# A helical minibinder against a bacterial 2'-5' RNA ligase

The starting design is a 74-residue minibinder that lays helices 1 and 3 against its target, a bacterial 2'-5' RNA ligase.

Target: MLTLAFLPADSELLESHWLNSMASKLAPSGSAVPKIHVELLFPESSNDKDVIGRACSIHYDGEVFLEPKRFSRKQWQFRQVSCTKAQMKKALEFCEAHIGEKFNHFGYFLHPIAPCQITPHTMQRLGLSPAPRWFCTEIVSGALQASGAMSDIPLSCHPEKLFQLVKDLTAPTCPKHSDIKF

Starting design: NFEGLSPEEERKQIEEPLPVMKEFIDVMKARGASEKLISKIEEKYNYVRDNPDDYSLEEVVDIFYEFYQELKAQ

The two are predicted to dock like this:
Amino acid sequence: MLTLAFLPADSELLESHWLNSMASKLAPSGSAVPKIHVELLFPESSNDKDVIGRACSIHYDGEVFLEPKRFSRKQWQFRQVSCTKAQMKKALEFCEAHIGEKFNHFGYFLHPIAPCQITPHTMQRLGLSPAPRWFCTEIVSGALQASGAMSDIPLSCHPEKLFQLVKDLTAPTCPKHSDIKF
Amino acid sequence: NFEGLSPEEERKQIEEPLPVMKEFIDVMKARGASEKLISKIEEKYNYVRDNPDDYSLEEVVDIFYEFYQELKAQ
Repeated sequence: MLTLAFLPADSELLESHWLNSMASKLAPSGSAVPKIHVELLFPESSNDKDVIGRACSIHYDGEVFLEPKRFSRKQWQFRQVSCTKAQMKKALEFCEAHIGEKFNHFGYFLHPIAPCQITPHTMQRLGLSPAPRWFCTEIVSGALQASGAMSDIPLSCHPEKLFQLVKDLTAPTCPKHSDIKF
Repeated sequence: NFEGLSPEEERKQIEEPLPVMKEFIDVMKARGASEKLISKIEEKYNYVRDNPDDYSLEEVVDIFYEFYQELKAQ
């Protein structure tokens, strides 16, 4: 299982920063407290308090990382993506191939505007960057696409959009949906 | 909400997005955005760059969000 770990906008783990305020303003409607950060987690162990494994993401103005991390179940919200061992290996290889690549500021601001989308490769094509640039959702979605675990998701979207999309895929089909009372 | 920021931290965060905003303007020019919109954004960018003490961080965020809304309307 690949795991997506999301931080809500009101998380105590988030510093007071203009980017977090902007991320909340850019979120799709329908959530009082949108998710504004996401990391791709390769789980290695877990208990009732934590999920532990290697995580891939990027922070504002930082570089793509793949590093050991502990994720508190109190502070992070999770989504699970079904995958084969081969798909998990492909996702990990994608993350490894992109370690050290830089932040995609313009993609972050422009991703809700279809005519103006700045993808990770757009800055390369314009000659403005020697390598792809990412924001957190793009590196996570890119790994999911490259693995084949979720090929039909957008590459560039708001973390809250990804949270809403994956929610439908990770919710277990109850064996007896017909048992749900009204 | 930017409670807990010192005046120095707030000033730093007003200045931090300015290089990104400049690159954003350059990309929009390259993609053929309206000259009128580009001039408006560039004028406001220049004012914030030259007069950072005239703005709160919340005002700077609102300025950039307003430009996002104008781009979306195009």

Binder helix 1 runs from target W18 toward F106 and L110, while helix 3 covers target K25, L26 and I113. The binder's N-terminal loop lies by target S16. All structures and binding outcomes here are computed, not measured. Each design adds its swaps to the best design so far and is compared with it.

## Helix 1 and the W18 patch

Problem: What does P17R/V61T, in helices 1 and 3, do to binding?

Solution: It is expected to reduce affinity greatly. Binder P17 and V61 both lie against target W18, and the variant has no reliable pose. Polar groups may suit that ring poorly, though neither swap is isolated.

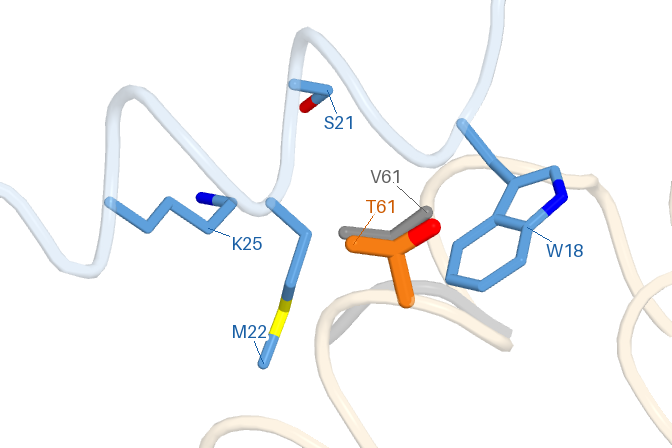
V61T overlaid on the earlier pose near target W18 and K25, with the old side chain gray, the new one orange and target residues blue. The close-ups each come from a single predicted structure, whose polar contacts are dashed; the discussion ignores those that don't recur across predictions.

Problem: How does V20T in helix 1 fare?

Solution: It is a far poorer predicted binder. Binder V20 touches target H105 and F106, whereas T20 yields no dependable pose. Threonine is similar in size, so the likely cost is a hydroxyl in a greasy spot.

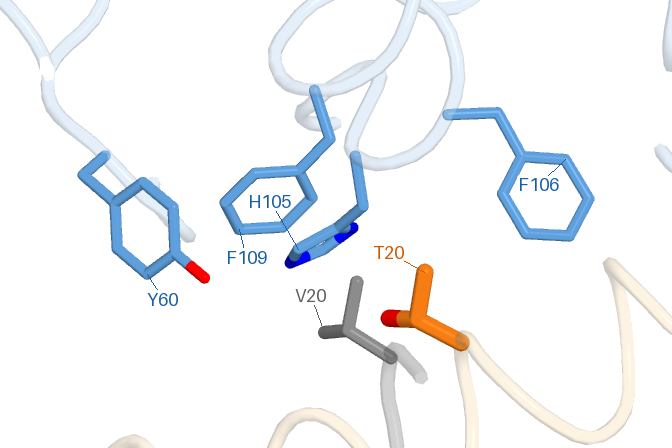
V20T beside target Y60, H105, F106 and F109.

Problem: What follows from E16T, a turn earlier?

Solution: The predicted effect is negative. Binder E16 hydrogen-bonds to target H17 and W18 and rests on Y60. Threonine is shorter and uncharged, and probably cannot replace those bonds, although its pose is uncertain.

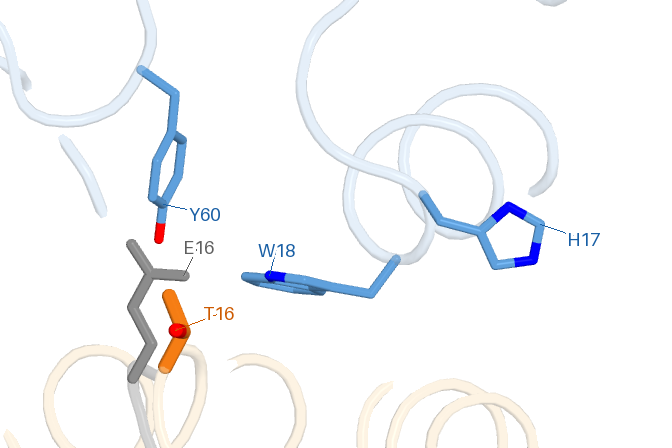
E16T near target H17, W18 and Y60.

Problem: And Q13T, in the same helix?

Solution: This design is predicted to bind more weakly. Binder Q13 hydrogen-bonds to the backbone of target S16 and W18. The variant cannot be placed reliably, but threonine plausibly lacks the reach.

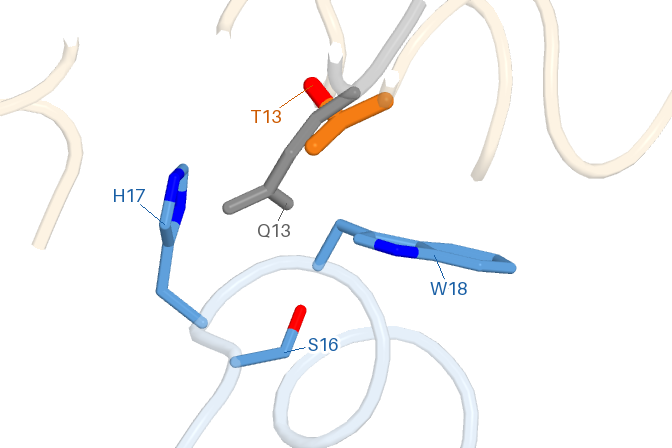
Q13T by target S16, H17 and W18.

## Helix 3 and the N-terminal loop

Problem: What does Y68D do in helix 3?

Solution: It is expected to reduce affinity. The ring of binder Y68 covers target L26, P112 and I113. Aspartate gives no trustworthy pose, and a small charged group seems ill matched to these nonpolar partners.

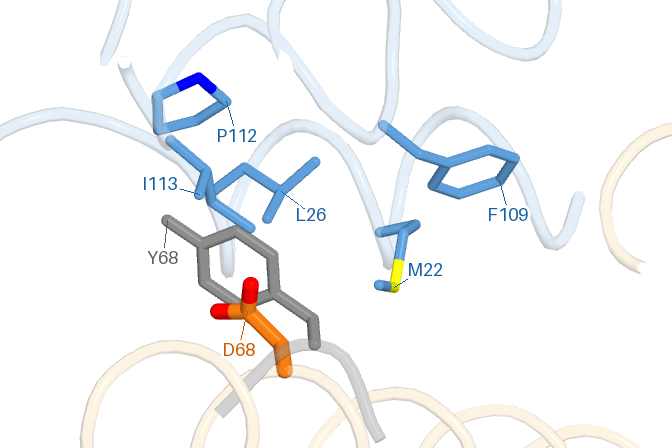
Y68D overlaid on the earlier pose near target L26, P112 and I113.

Problem: How does L5T/K72M, near the chain's two ends, compare?

Solution: It is a poorer predicted binder. Binder L5 leans on target S16, and K72 on target I113. The new pose is unresolved, so the contacts cannot show which swap matters.

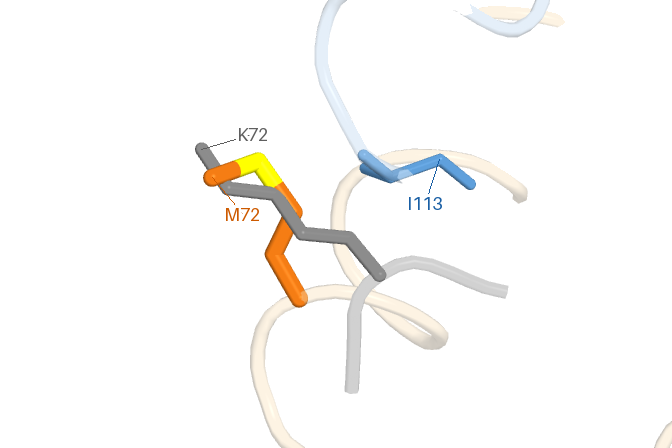
K72M next to target I113.

Problem: What happens with V61K in helix 3?

Solution: The predicted effect is strongly negative, and no convincing pose emerges. Binder V61 sits against target W18 and K25, so lysine probably brings positive charge beside positive charge. Both polar replacements tried here appear in much weaker predicted binders.

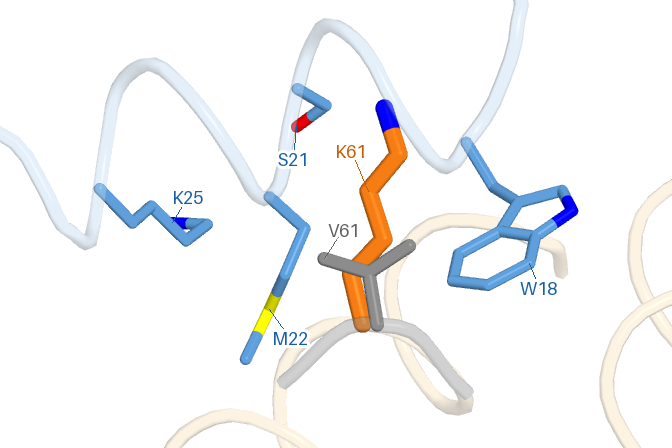
V61K overlaid on the earlier pose near target W18, M22 and K25.

Problem: What about L5F/E23K, in the N-terminal loop and helix 1?

Solution: Binding is predicted to be weaker. Binder L5 touches target S16, and E23 touches target F106. With the new pose in doubt, neither the added bulk nor the reversed charge can be singled out.

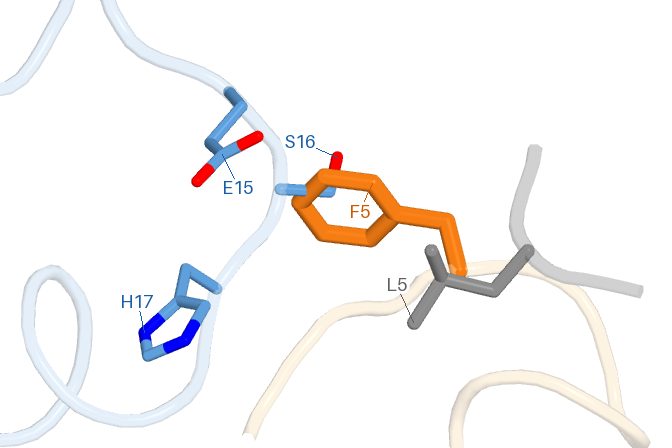
L5F overlaid on the earlier pose by target E15, S16 and H17.

## Around target L110 and I113

Problem: How does F24I/Q69M, in helices 1 and 3, fare?

Solution: It is expected to enhance affinity and becomes the best design so far. Binder F24 rests on target F106 and L110, yet I24 makes no lasting contact, nor does position 69 before or after. Binder F64 and Y68 now reach target M22, suggesting a resettled interface, but the contacts do not clearly explain the gain.

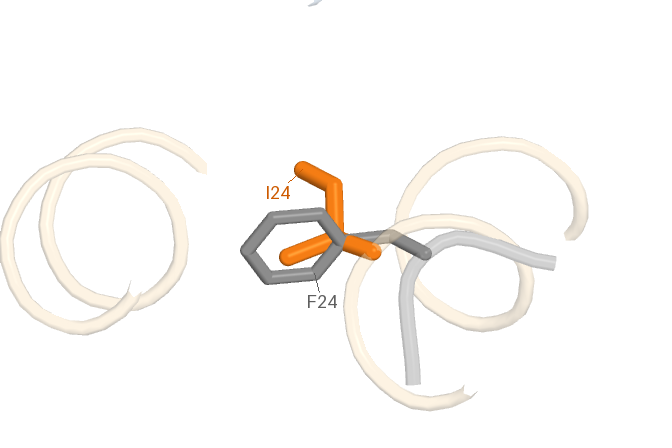
F24I, with the old binder overlaid on the new pose and no target residue close enough to draw.

Problem: What does G4D/L71A, in the N-terminal loop and helix 3, do?

Solution: The predicted effect is positive, and both swaps are kept. Binder D4 hydrogen-bonds to target S16, where glycine had no stable contact. A71 only grazes target I113, which L71 lay against. The new bond may help, but the swaps are not tested separately.

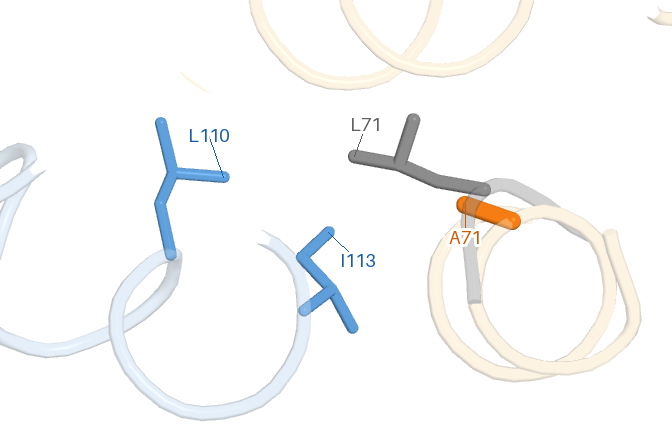
L71A near target L110 and I113.

Problem: What follows from Y68F in helix 3?

Solution: It is a better predicted binder and is carried forward. Binder F68 keeps tyrosine's contacts with target L26, P112 and I113, and binder I24 now reaches I113. Taken with Y68D, this suggests the patch prefers a ring without a polar group.

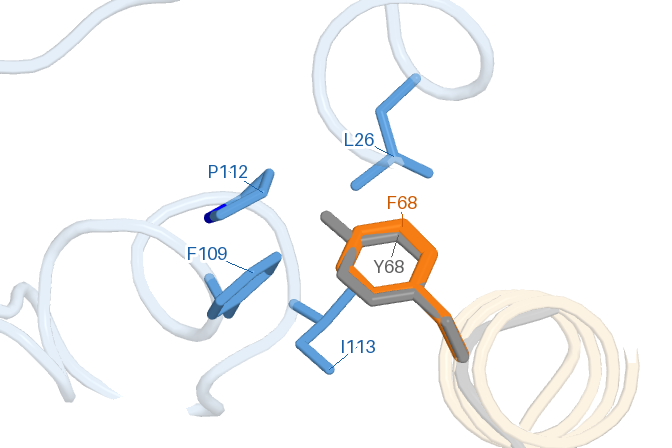
Y68F among target L26, F109, P112 and I113.

Problem: How does M28F in helix 1 compare?

Solution: It is predicted to bind more weakly. Binder F28 meets target L110 and I113, where M28 had no consistent contact. However, binder I24 leaves I113, and R31 loses a hydrogen bond to that residue's backbone. The rigid ring may displace its neighbours.

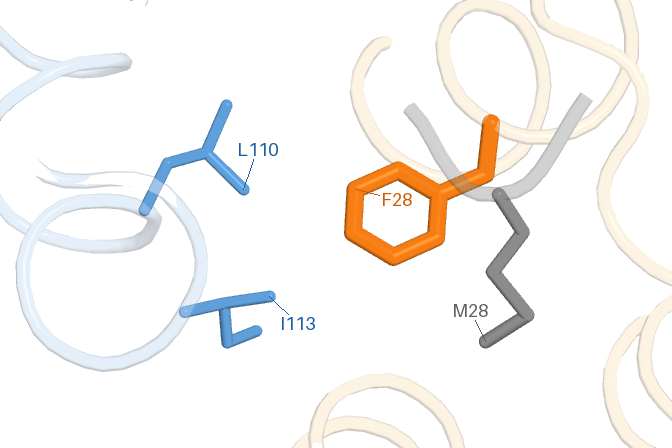
M28F near target L110 and I113, with the old binder overlaid on the new pose.

Problem: What is the effect of P17W/F68I, in helices 1 and 3?

Solution: Predicted affinity falls sharply, with no credible pose. Tryptophan at binder 17 may crowd target W18, or isoleucine may cover target L26, P112 and I113 less well than F68. Either could be responsible.

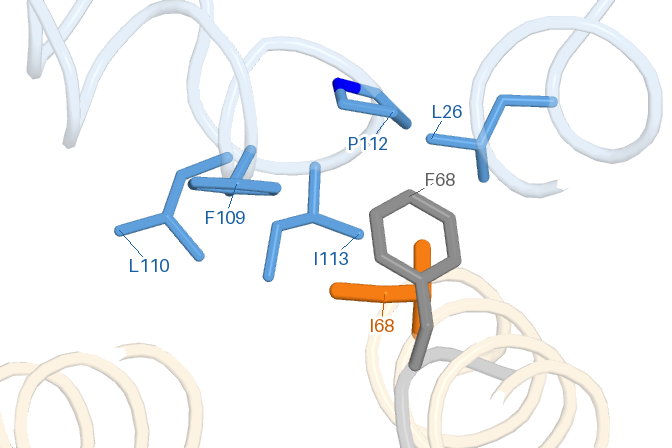
F68I among target L26, P112 and I113.

## Along helix 1 and its partners

Problem: What does P17M do on its own?

Solution: It is expected to enhance affinity and joins the best design so far. Binder M17 retains proline's contact with target W18, and binder V20 and M21 now reach that ring too. Flexible, nonpolar methionine may fit better than charged arginine or bulky tryptophan, and generally suits a helix better than proline.

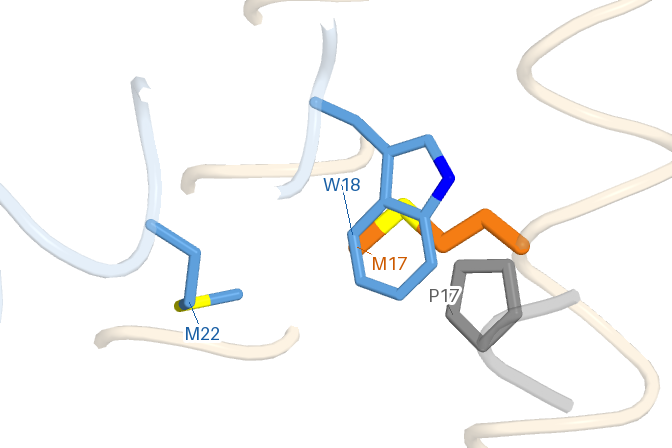
P17M beside target W18 and M22.

Problem: How does the neighbouring swap E16D fare?

Solution: Predicted binding is essentially unchanged, and E16 stays. By now binder E16 only brushes target H17 and W18, so D16 loses little by making no lasting contact. Unlike the earlier threonine, it also preserves the charge.

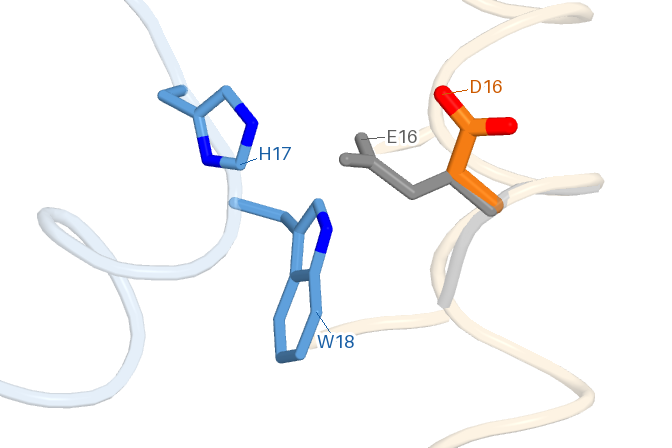
E16D near target H17 and W18.

Problem: What happens with M21F/M28T, both in helix 1?

Solution: The predicted effect is negative. Binder F21 keeps methionine's contacts with target W18 and F109 and adds M22. T28 scarcely reaches target L110 and C116, which M28 now lies against. That loss may outweigh the gain, though neither swap is isolated.

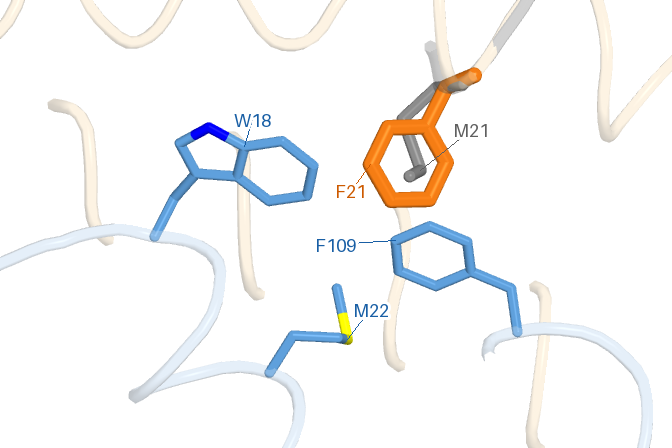
M21F among target W18, M22 and F109.

Problem: What about S34D, in the loop after helix 1?

Solution: The predicted effect is neutral, and the swap is not kept. Neither residue makes sustained contact with the target, which probably explains the indifference.

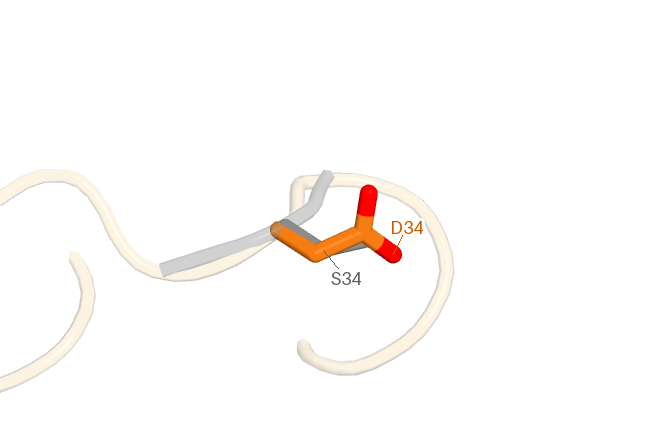
S34D, with no target residue close enough to draw.

Problem: How does I24W/D62Y, in helices 1 and 3, compare?

Solution: It is predicted to bind far more weakly. Binder W24 keeps the contacts of I24 with target F106, F109 and L110 and adds H105, but binder V27 and M28 leave L110. Y62 gives up the salt bridge from binder D62 to target K25 and holds no contact. Crowding, the lost charge pair or both may be responsible.

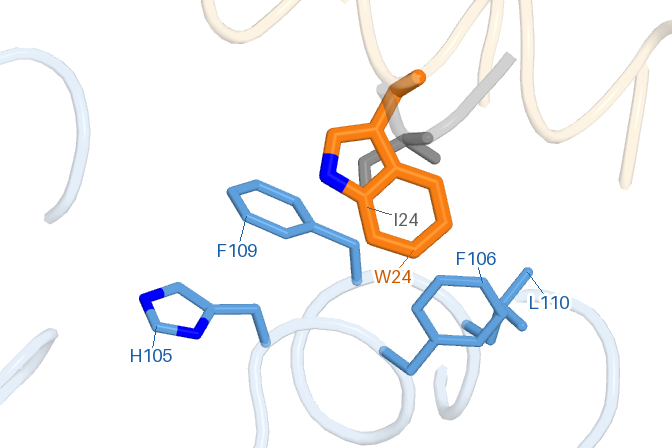
I24W against target H105, F106, F109 and L110.

## The whole interface

The best design overall carries G4D/P17M/F24I/Y68F/Q69M/L71A. It is a far better predicted binder than the start, with a confidently modelled interface.

Final design: NFEDLSPEEERKQIEEMLPVMKEIIDVMKARGASEKLISKIEEKYNYVRDNPDDYSLEEVVDIFYEFFMEAKAQ

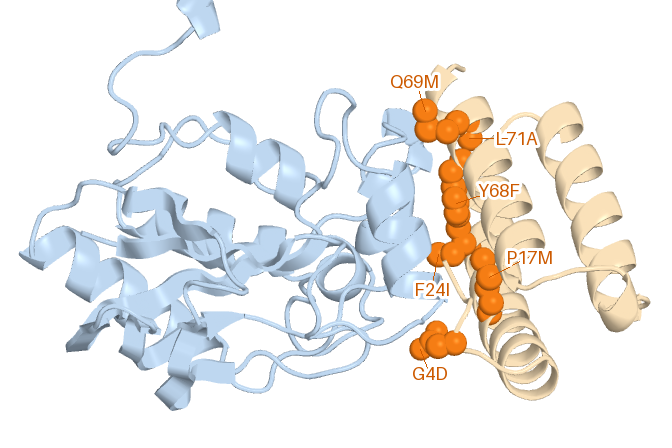
The final complex, with the target pale blue, the binder pale orange and side chains that differ from the start as orange spheres.

The predictions favor a nonpolar centre of moderate bulk. Binder M17, V20, M21 and V61 surround target W18, while I24, V27 and M28 cover target L110 and its neighbours. Position 68 does best with phenylalanine, which in the final model meets target M22 and F109.

At the rim, the favored design has polar partners: binder D4 for target S16, Q13 for the backbone of target S16 and W18, R31 for the backbone of target Q117, and D62 for target K25. Of these, only Q13 is tested alone.

The predictions argue against threonine at binder 13, 16 or 20, lysine at 61, aspartate at 68 and phenylalanine at 28. Tryptophan at 17 or 24 is also suspect, although the evidence comes only from paired swaps.